User: What surface does this minibinder cover on its target, a Tse2 ADP-ribosyltransferase toxin domain-containing protein from Cellvibrionales?

Target sequence: MPTKEKENDYLIHKRELGELFDSKYALNINLWRGQKAEDKSNPPLYPILKSFKLSNGRVRKKDIRTYTKNGELWIDCKSGGVSLFDVLGVPNKKWEYYKLPAGVRIPFGLVITKDEFNDLHRATHYSIRANWDMPLTKFLMLLDELAAQLIFEK

Starting binder: MIKEEKVTLEELKKLVKELLGDVDLEKLEKAIKKAEKTKEVVVEQLSDNVRVSAVQTPRGIFLLLVPPDDDVPILARRKGDIWYVKIYE

The two are predicted to dock like this:
């Protein structure tokens, strides 16, 4: 149980712009989650929790940071989230894609934000985020509830 | 690099011991069974330094094996009789 939650200025801003979707305000468009074939053993919405070096020497950054609180791992909700795009096949056409359909039920405690348009991919990035810091296990459980509504498309 | 392994429960136990040291594997198995039956998050201390969180989800049982402090948890998910384990290197 969180003792006190700080407001997240980014989420407040997105709500004011009408670019935040949650259990009360449904998405009106489809979004897509890409997953490399080598990652298919994990749920498609699980975040990367540790940065690692790619074969080309570049670093794949973690999706979200964690910290220890009272002997439990907690997520830092301000540090990131799980990526989606509004175009199928982004960022790599060779990946597998799962659709998150318009009208999907977003579990209480998760939000989806409309982020920036990506000129390289010609697609708008969206992020699945926690609305506040929470135990990592709780966040992953909520992500899996959302993932159960995904539709595999290719 | 992330390695993903497909293992049986017995192989998972061996892998956990190799990666996280001496842990109470009987407690690990009990946590998995309890999570499956109760549909609640089950947290158990497997050793002085290692905890497990287990939960039954619509897509299978998830395990997070958590060493203390800054270490990254080991993620495992059961689908059928096979465990899919994500290992960060």
């Amino acid at each position: 149980m969180p003792t006190k939650e700080k407001e997240n200025d980014y989420l407040i801003h997105k709500r004011e712009l009408g670019e935040l979707f949650d259990s009360k305000y449904a998405l009106n468009i489809n979004l897509w989650r890409g997953q490399k074939a080598e990652d298919k053993s994990n749920p498609p919405l699980y975040p990367i929790l540790k940065s690692f070096k790619l074969s080309n020497g570049r670093v794949r950054k973690k999706d979200i940071r964690t910290y220890t609180k009272n002997g439990e791992l907690w997520i830092d909700c301000k540090s990131g989230g799980v990526s989606l795009f509004d175009v199928l096949g982004v960022p790599n056409k060779k990946w597998e894609y799962y659709k998150l359909p318009a009208g999907v039920r977003i579990p209480f405690g998760l939000v989806i934000t409309k982020d920036e348009f990506n000129d390289l991919h010609r697609a708008t990035h969206y992020s699945i985020r926690a609305n506040w810091d929470m135990p990592l296990t709780k966040f992953l459980m909520l992500l899996d509830e959302l993932a159960a509504q995904l539709i595999f498309e290719k | 690099m992330i390695k993903e392994e497909k293992v049986t429960l017995e192989e998972l136990k061996k892998l956990v011991k190799e990666l996280l040291g001496d842990v109470d594997l009987e407690k690990l198995e009990k946590a998995i069974k309890k999570a499956e039956k109760t549909k609640e998050v089950v947290v158990e201390q497997l050793s002085d330094n290692v905890r497990v969180s287990a939960v039954q989800t619509p897509r299978g049982i998830f395990l997070l094996l958590v060493p203390p402090d800054d270490d990254v948890p080991i993620l495992a998910r059961r689908k059928g009789d096979i465990w899919y384990v994500k290992i960060y290197e």

Expert: The binder lays its strands and loops across a helical stretch of the target that includes Leu136, Thr137, Leu140, Met141 and Asp144. It also covers the target loop running from Ser41 through Lys50, and a patch around target Gly71 and Leu73. All structures and binding outcomes here are computed predictions, not measurements. Each design is made from, and compared with, the best one so far, called the template.

User: Binder Glu4, in the first strand, hydrogen-bonds to target Ser41 and Asn42, and binder Val55, in the third, rests against target Met141. So if I introduce p.Glu4Lys and p.Val55His, does binding go down?

Expert: Yes, it is predicted to drop. No reliable bound arrangement emerges, so there are no new contacts to read, and this pair cannot show which mutation is responsible.

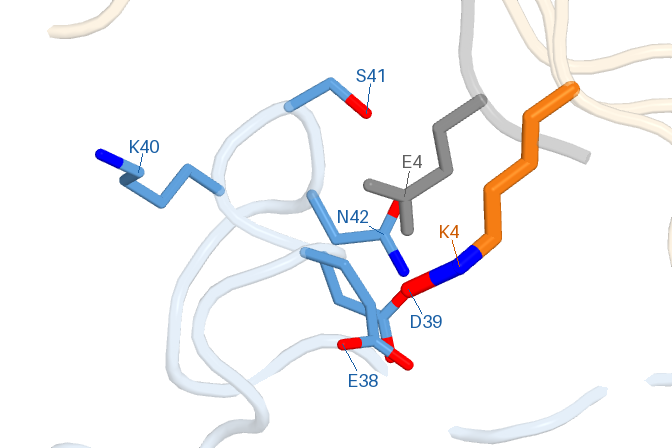
The p.Glu4Lys mutation near target Asp39, Ser41 and Asn42, with the old side chain gray, the new one orange and target residues blue. The close-ups each come from a single predicted structure, whose polar contacts are dashed; the text counts only contacts that most of the models share.

User: Binder Tyr88, in the sixth strand, hydrogen-bonds to the backbone of target Leu49 and lies against target Lys50. What's the effect of p.Tyr88Trp on binding?

Expert: Negative, in the prediction, and the binder's placement becomes uncertain. Tryptophan is bulkier and lacks the hydroxyl, and either difference may matter in this template.

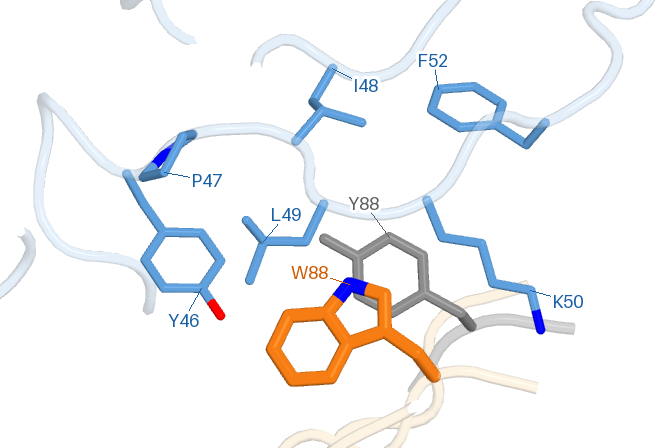
The p.Tyr88Trp mutation beside target Tyr46, Leu49 and Lys50.

User: Binder Ser53, in the third strand, touches target Thr137. Is a variant combining p.Ser53Thr with p.Tyr88Phe, at that same tyrosine, predicted to bind more strongly?

Expert: No, it appears to bind more weakly, with no dependable modelled complex. The added methyl group or the missing hydroxyl could be the cause.

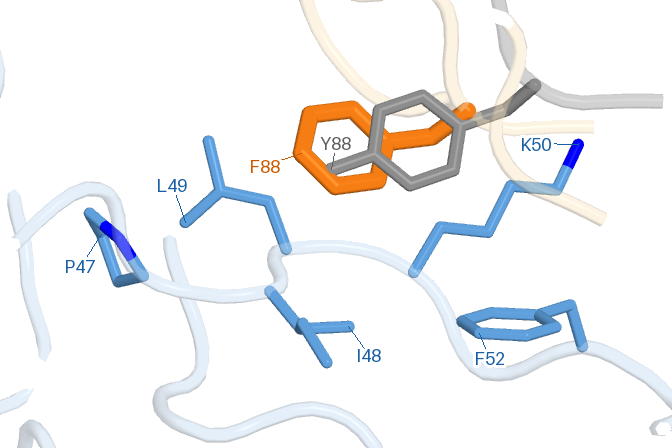
The p.Tyr88Phe mutation with target Leu49, Lys50 and Phe52.

User: Binder Arg77, in the fifth strand, leans on target Pro43. If I pair p.Arg77Lys with p.Tyr88Phe, does binding go down?

Expert: Yes, predicted binding drops, and the binder has no clear position. Sharing p.Tyr88Phe with the previous design makes that mutation a suspect, though neither pair isolates it.

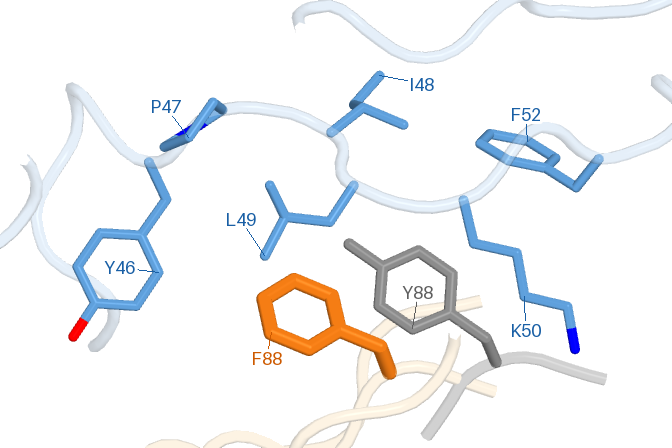
The p.Tyr88Phe mutation alongside target Tyr46 through Lys50.

User: Besides making its hydrogen bonds, binder Glu4 sits near target Asp39, another negative charge. What's the effect of p.Glu4Lys alone?

Expert: Negative, as modelled, with no trustworthy complex. A positive charge looks attractive beside an aspartate, but lysine cannot accept hydrogen bonds as glutamate does. The bonds to the target loop probably matter more than the repulsion.

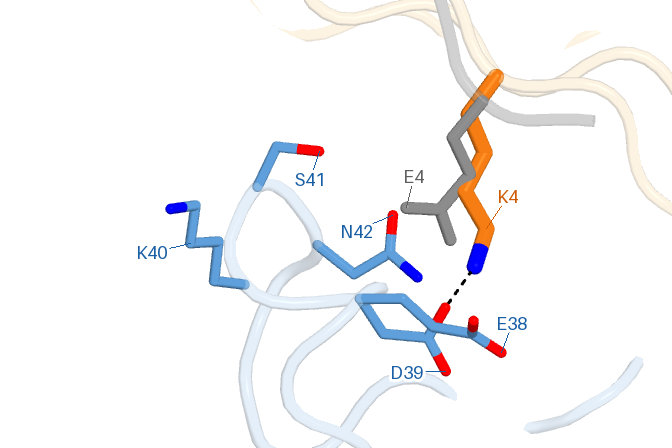
The p.Glu4Lys mutation facing target Glu38 through Asn42.

User: Binder Leu75, in the fifth strand, sits against target Tyr46. Is the p.Leu75Phe variant predicted to bind more strongly?

Expert: No, it is predicted to bind more weakly, and how it docks is unresolved. Aromatic rings pack well together only with suitable room and orientation, which this spot may not offer.

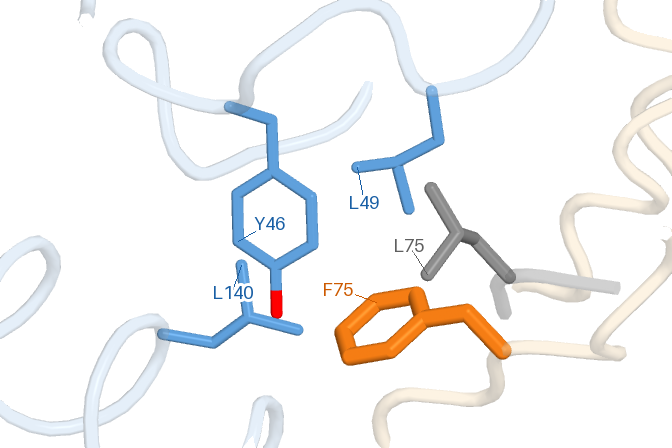
The p.Leu75Phe mutation among target Tyr46, Leu49 and Leu140.

User: Binder Leu64, in the fourth strand, nestles against target Leu136, Thr137 and Leu140. If I introduce p.Leu64Phe, plus p.Arg77Lys beside target Pro43, does binding go down?

Expert: Yes, it is expected to drop. No convincing arrangement is found. The ring might crowd the target helix, but the lysine could also contribute.

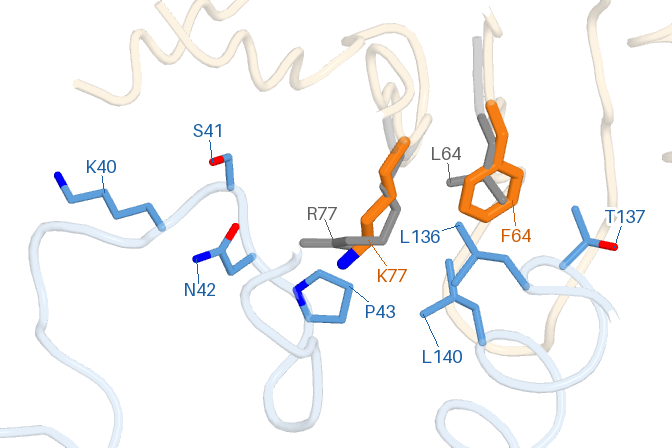
The p.Leu64Phe and p.Arg77Lys mutations with target Pro43, Leu136, Thr137 and Leu140.

User: Returning to binder Tyr88 and its bond to the backbone of target Leu49, what's the effect of p.Tyr88Phe by itself?

Expert: Negative, by prediction, leaving the binder's placement in doubt. Only the hydroxyl is removed, which suggests that this template relies on its hydrogen bond. That loss could also account for both pairs containing this mutation.

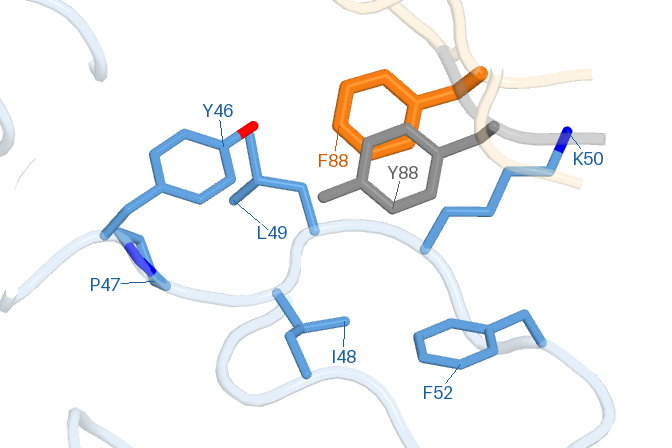
The p.Tyr88Phe mutation near target Tyr46, Leu49 and Phe52.

User: At binder Leu64, against the target helix, is the p.Leu64Ile variant predicted to bind more strongly?

Expert: No, it appears comparable in the prediction, so the template stays. Isoleucine keeps target Leu136 and Thr137 but loses Leu140. Elsewhere, binder Arg51 gains a hydrogen bond to the backbone of target Asn70, while binder Val72 leaves target Lys50. These changes may roughly cancel.

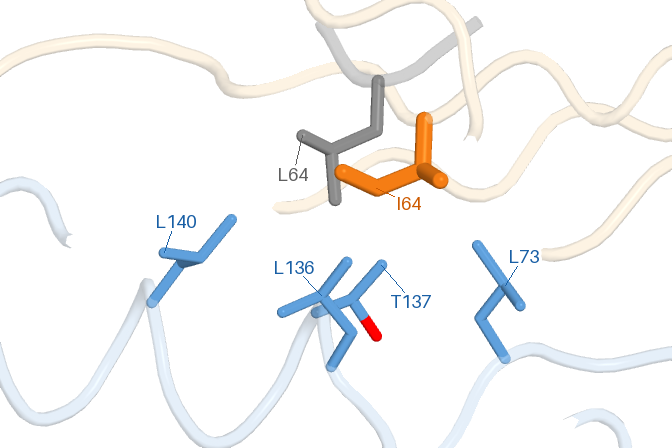
The p.Leu64Ile mutation among target Leu73, Leu136, Thr137 and Leu140.

User: Binder Arg51, in the third strand, touches target Gly71 and hydrogen-bonds to its backbone. So if I introduce p.Arg51His, does binding go down?

Expert: Yes, computed binding drops, without a well-defined complex. Histidine is shorter and mostly uncharged, so it may be a poorer partner for the backbone oxygens of this target loop.

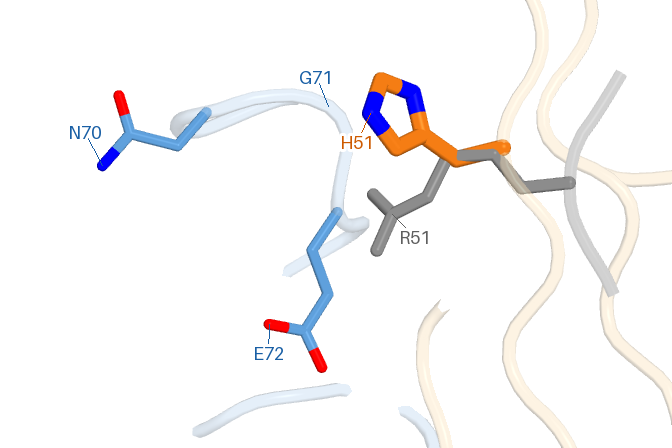
The p.Arg51His mutation beside target Asn70, Gly71 and Glu72.

User: Binder Arg59, in a loop, lies against target Asp144 and hydrogen-bonds to it through its own backbone. What's the effect of p.Arg59Phe?

Expert: Neutral, as predicted, and it is not kept. Phenylalanine touches target Pro43, Asp144, Ala147 and Ala148, and binder Pro58 also meets that aspartate. However, the backbone hydrogen bond goes, as do those from binder Glu4 to target Asn42 and binder Arg51 to target Gly71, perhaps offsetting the wider packing.

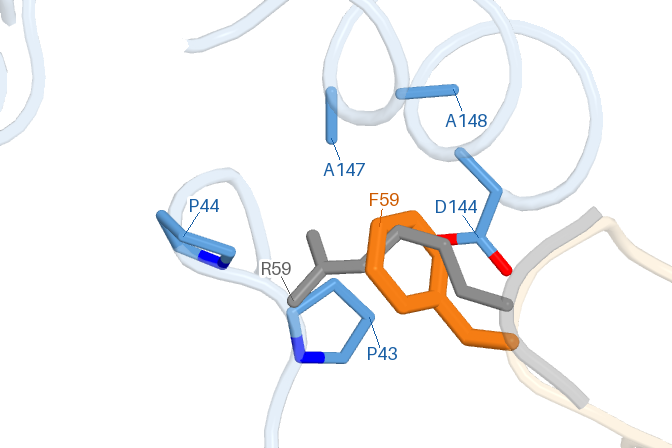
The p.Arg59Phe mutation with target Pro43, Asp144, Ala147 and Ala148.

User: Where binder Tyr88 meets target Leu49 and Lys50, is the p.Tyr88Leu variant predicted to bind more strongly?

Expert: No, modelled binding is weaker, and the docking is too uncertain to interpret. Leucine offers neither the hydroxyl nor a broad aromatic face, so it probably holds this loop poorly.

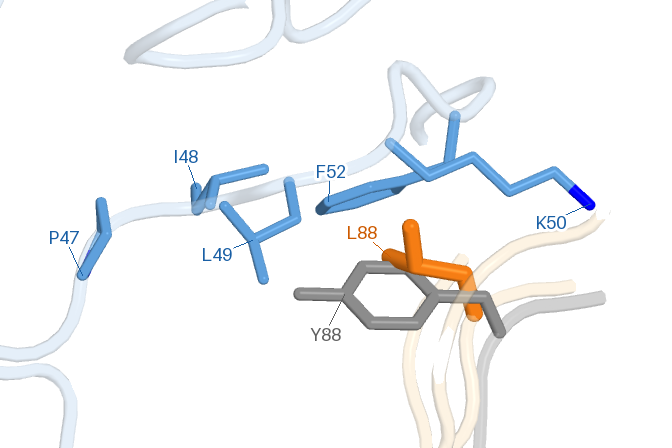
The p.Tyr88Leu variant overlaid on the template's pose, near target Leu49 and Lys50.

User: If I introduce p.Arg59Met, replacing the binder arginine that rests on target Asp144, does binding go down?

Expert: No, predicted binding goes up by a large margin, and this design becomes the template. Methionine reaches target Pro43, Ala147 and Ala148 while still touching Asp144. Binder Phe62 trades target Asp144 for Thr137, binder Pro73 gains target Leu49, and the backbone of binder Asp71 hydrogen-bonds to target Thr66.

A proline and two alanines make a nonpolar patch that plausibly suits methionine better than arginine. Phenylalanine reaches the same residues without benefit, though, so those contacts alone don't explain the gain. Methionine's flexibility may let the rest of the interface settle better.

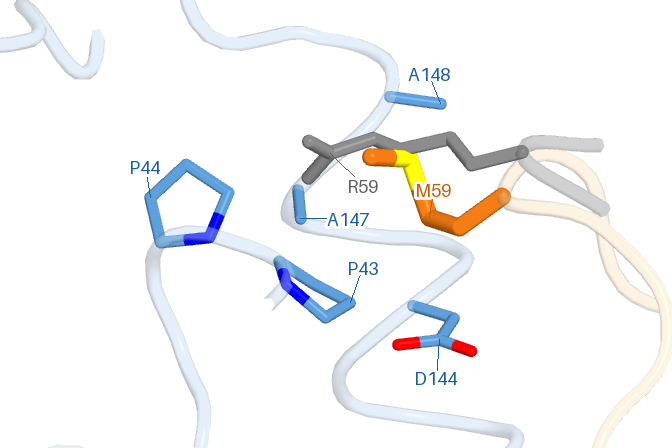
The p.Arg59Met mutation with target Pro43, Asp144, Ala147 and Ala148.

User: Binder Pro73, in a loop, now touches target Leu49, Leu73 and Leu136. What's the effect of p.Pro73Met?

Expert: Strongly negative, in the prediction. Methionine touches target Leu49 and Lys50 but loses the other two leucines, and the backbone bond of binder Asp71 switches from target Thr66 to Lys50. Binder Glu4 also loses its bond to target Ser41. Proline's rigid ring likely shapes the loop to fit the leucine cluster.

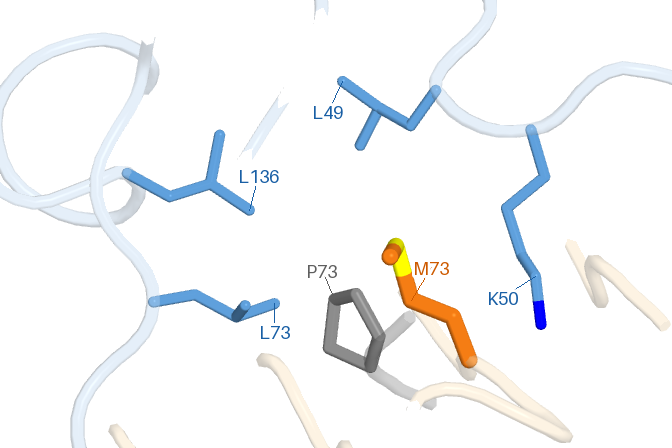
The p.Pro73Met mutation among target Leu49, Lys50, Leu73 and Leu136.

User: In this template, binder Glu4 hydrogen-bonds to target Ser41. Is the p.Glu4Asn variant predicted to bind more strongly?

Expert: No, it is predicted to bind far more weakly. Asparagine only grazes target Asp39, Ser41 and Asn42. Farther off, binder Met59 loses target Ala147, and binder Val41 and Phe62 lose target Thr137. Together with the lysine result, this suggests that the site needs glutamate's combination of reach and hydrogen-bond acceptors.

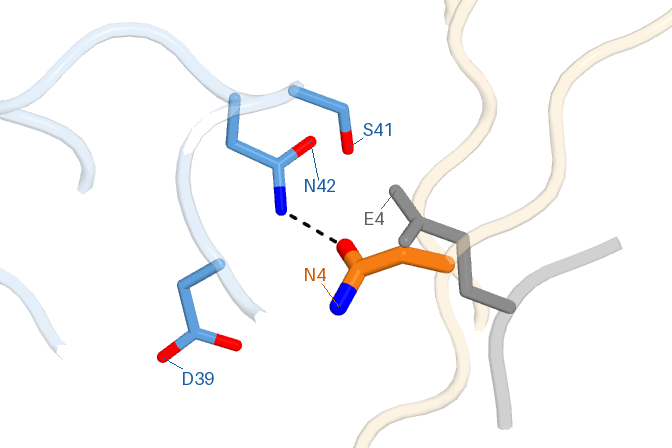
The p.Glu4Asn mutation near target Asp39, Ser41 and Asn42.

User: Binder Phe62, in the fourth strand, contacts target Thr137, Leu140 and Met141. Binder Tyr88 touches target Leu49 and Lys50 and retains its hydrogen bond. If I introduce p.Phe62Tyr and p.Tyr88Trp, does binding go down?

Expert: No, it is predicted to go up, and both mutations join Met59 in the template. Binder Tyr62 keeps target Leu140 and hydrogen-bonds to target Asp144. Binder Trp88 loses the bond to the target backbone but spreads over target Leu49, Lys50 and Leu73. Binder Arg51 gives up its bond to target Gly71.

Since p.Tyr88Trp alone sets the starting design back, its effect seems to depend on context. A better hold on the target helix may make the old hydrogen bond dispensable, but neither mutation can be credited separately.

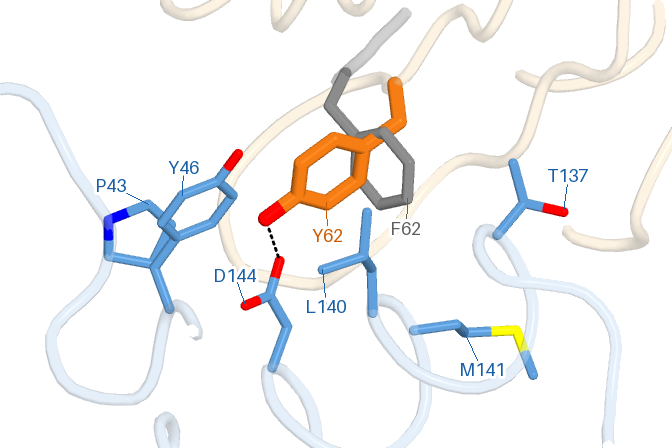
The p.Phe62Tyr mutation beside target Thr137, Leu140, Met141 and Asp144.

User: Binder Arg51 now hydrogen-bonds to the backbone of target Asn70. What's the effect of p.Arg51Lys?

Expert: Positive, as modelled, and the mutation is kept. Lysine preserves that bond and touches target Gly71. Binder Val41 gains target Thr137 and Lys138, and binder Val43 meets target Glu72. Unlike histidine, lysine remains long and positively charged, and its tip, smaller than arginine's, may let neighbouring residues draw closer.

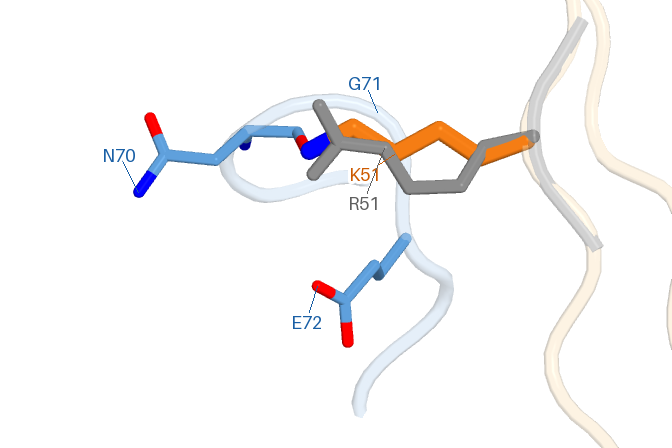
The p.Arg51Lys mutation beside target Asn70, Gly71 and Glu72.

User: Which design is best overall?

Expert: The one carrying p.Arg51Lys, p.Arg59Met, p.Phe62Tyr and p.Tyr88Trp. It is predicted to bind far better than the start, with a confidently modelled interface.

Its sequence is: MIKEEKVTLEELKKLVKELLGDVDLEKLEKAIKKAEKTKEVVVEQLSDNVKVSAVQTPMGIYLLLVPPDDDVPILARRKGDIWYVKIWE

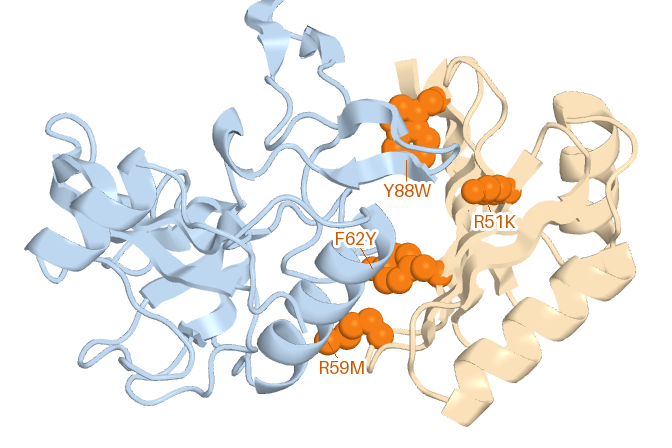
The whole final complex, with the target pale blue, the binder pale orange and side chains that differ from the start as orange spheres.

User: What does this target want from a binder?

Expert: The predictions favor a nonpolar centre supported by well-placed hydrogen bonds. Along the target helix, they favor flexible, nonpolar binder Met59 over target Ala147, Ala148 and nearby Pro43, with binder Thr57 and Tyr62 offering hydroxyls to target Asp144. Aliphatic side chains at binder positions 55, 64 and 75 fill the middle, and binder Pro73 keeps a loop against target Leu73.

At the edges, they favor binder Glu4 reaching target Ser41, a long positive side chain like binder Lys51 at the backbone of target Asn70, and an aromatic residue at binder position 88 against target Leu49 and Lys50. That means tyrosine in the starting design, with tryptophan succeeding only alongside binder Met59 and Tyr62.

On the binder, the predictions argue against lysine or asparagine at position 4, histidine at 51, methionine at 73, phenylalanine at 75, and phenylalanine or leucine at 88.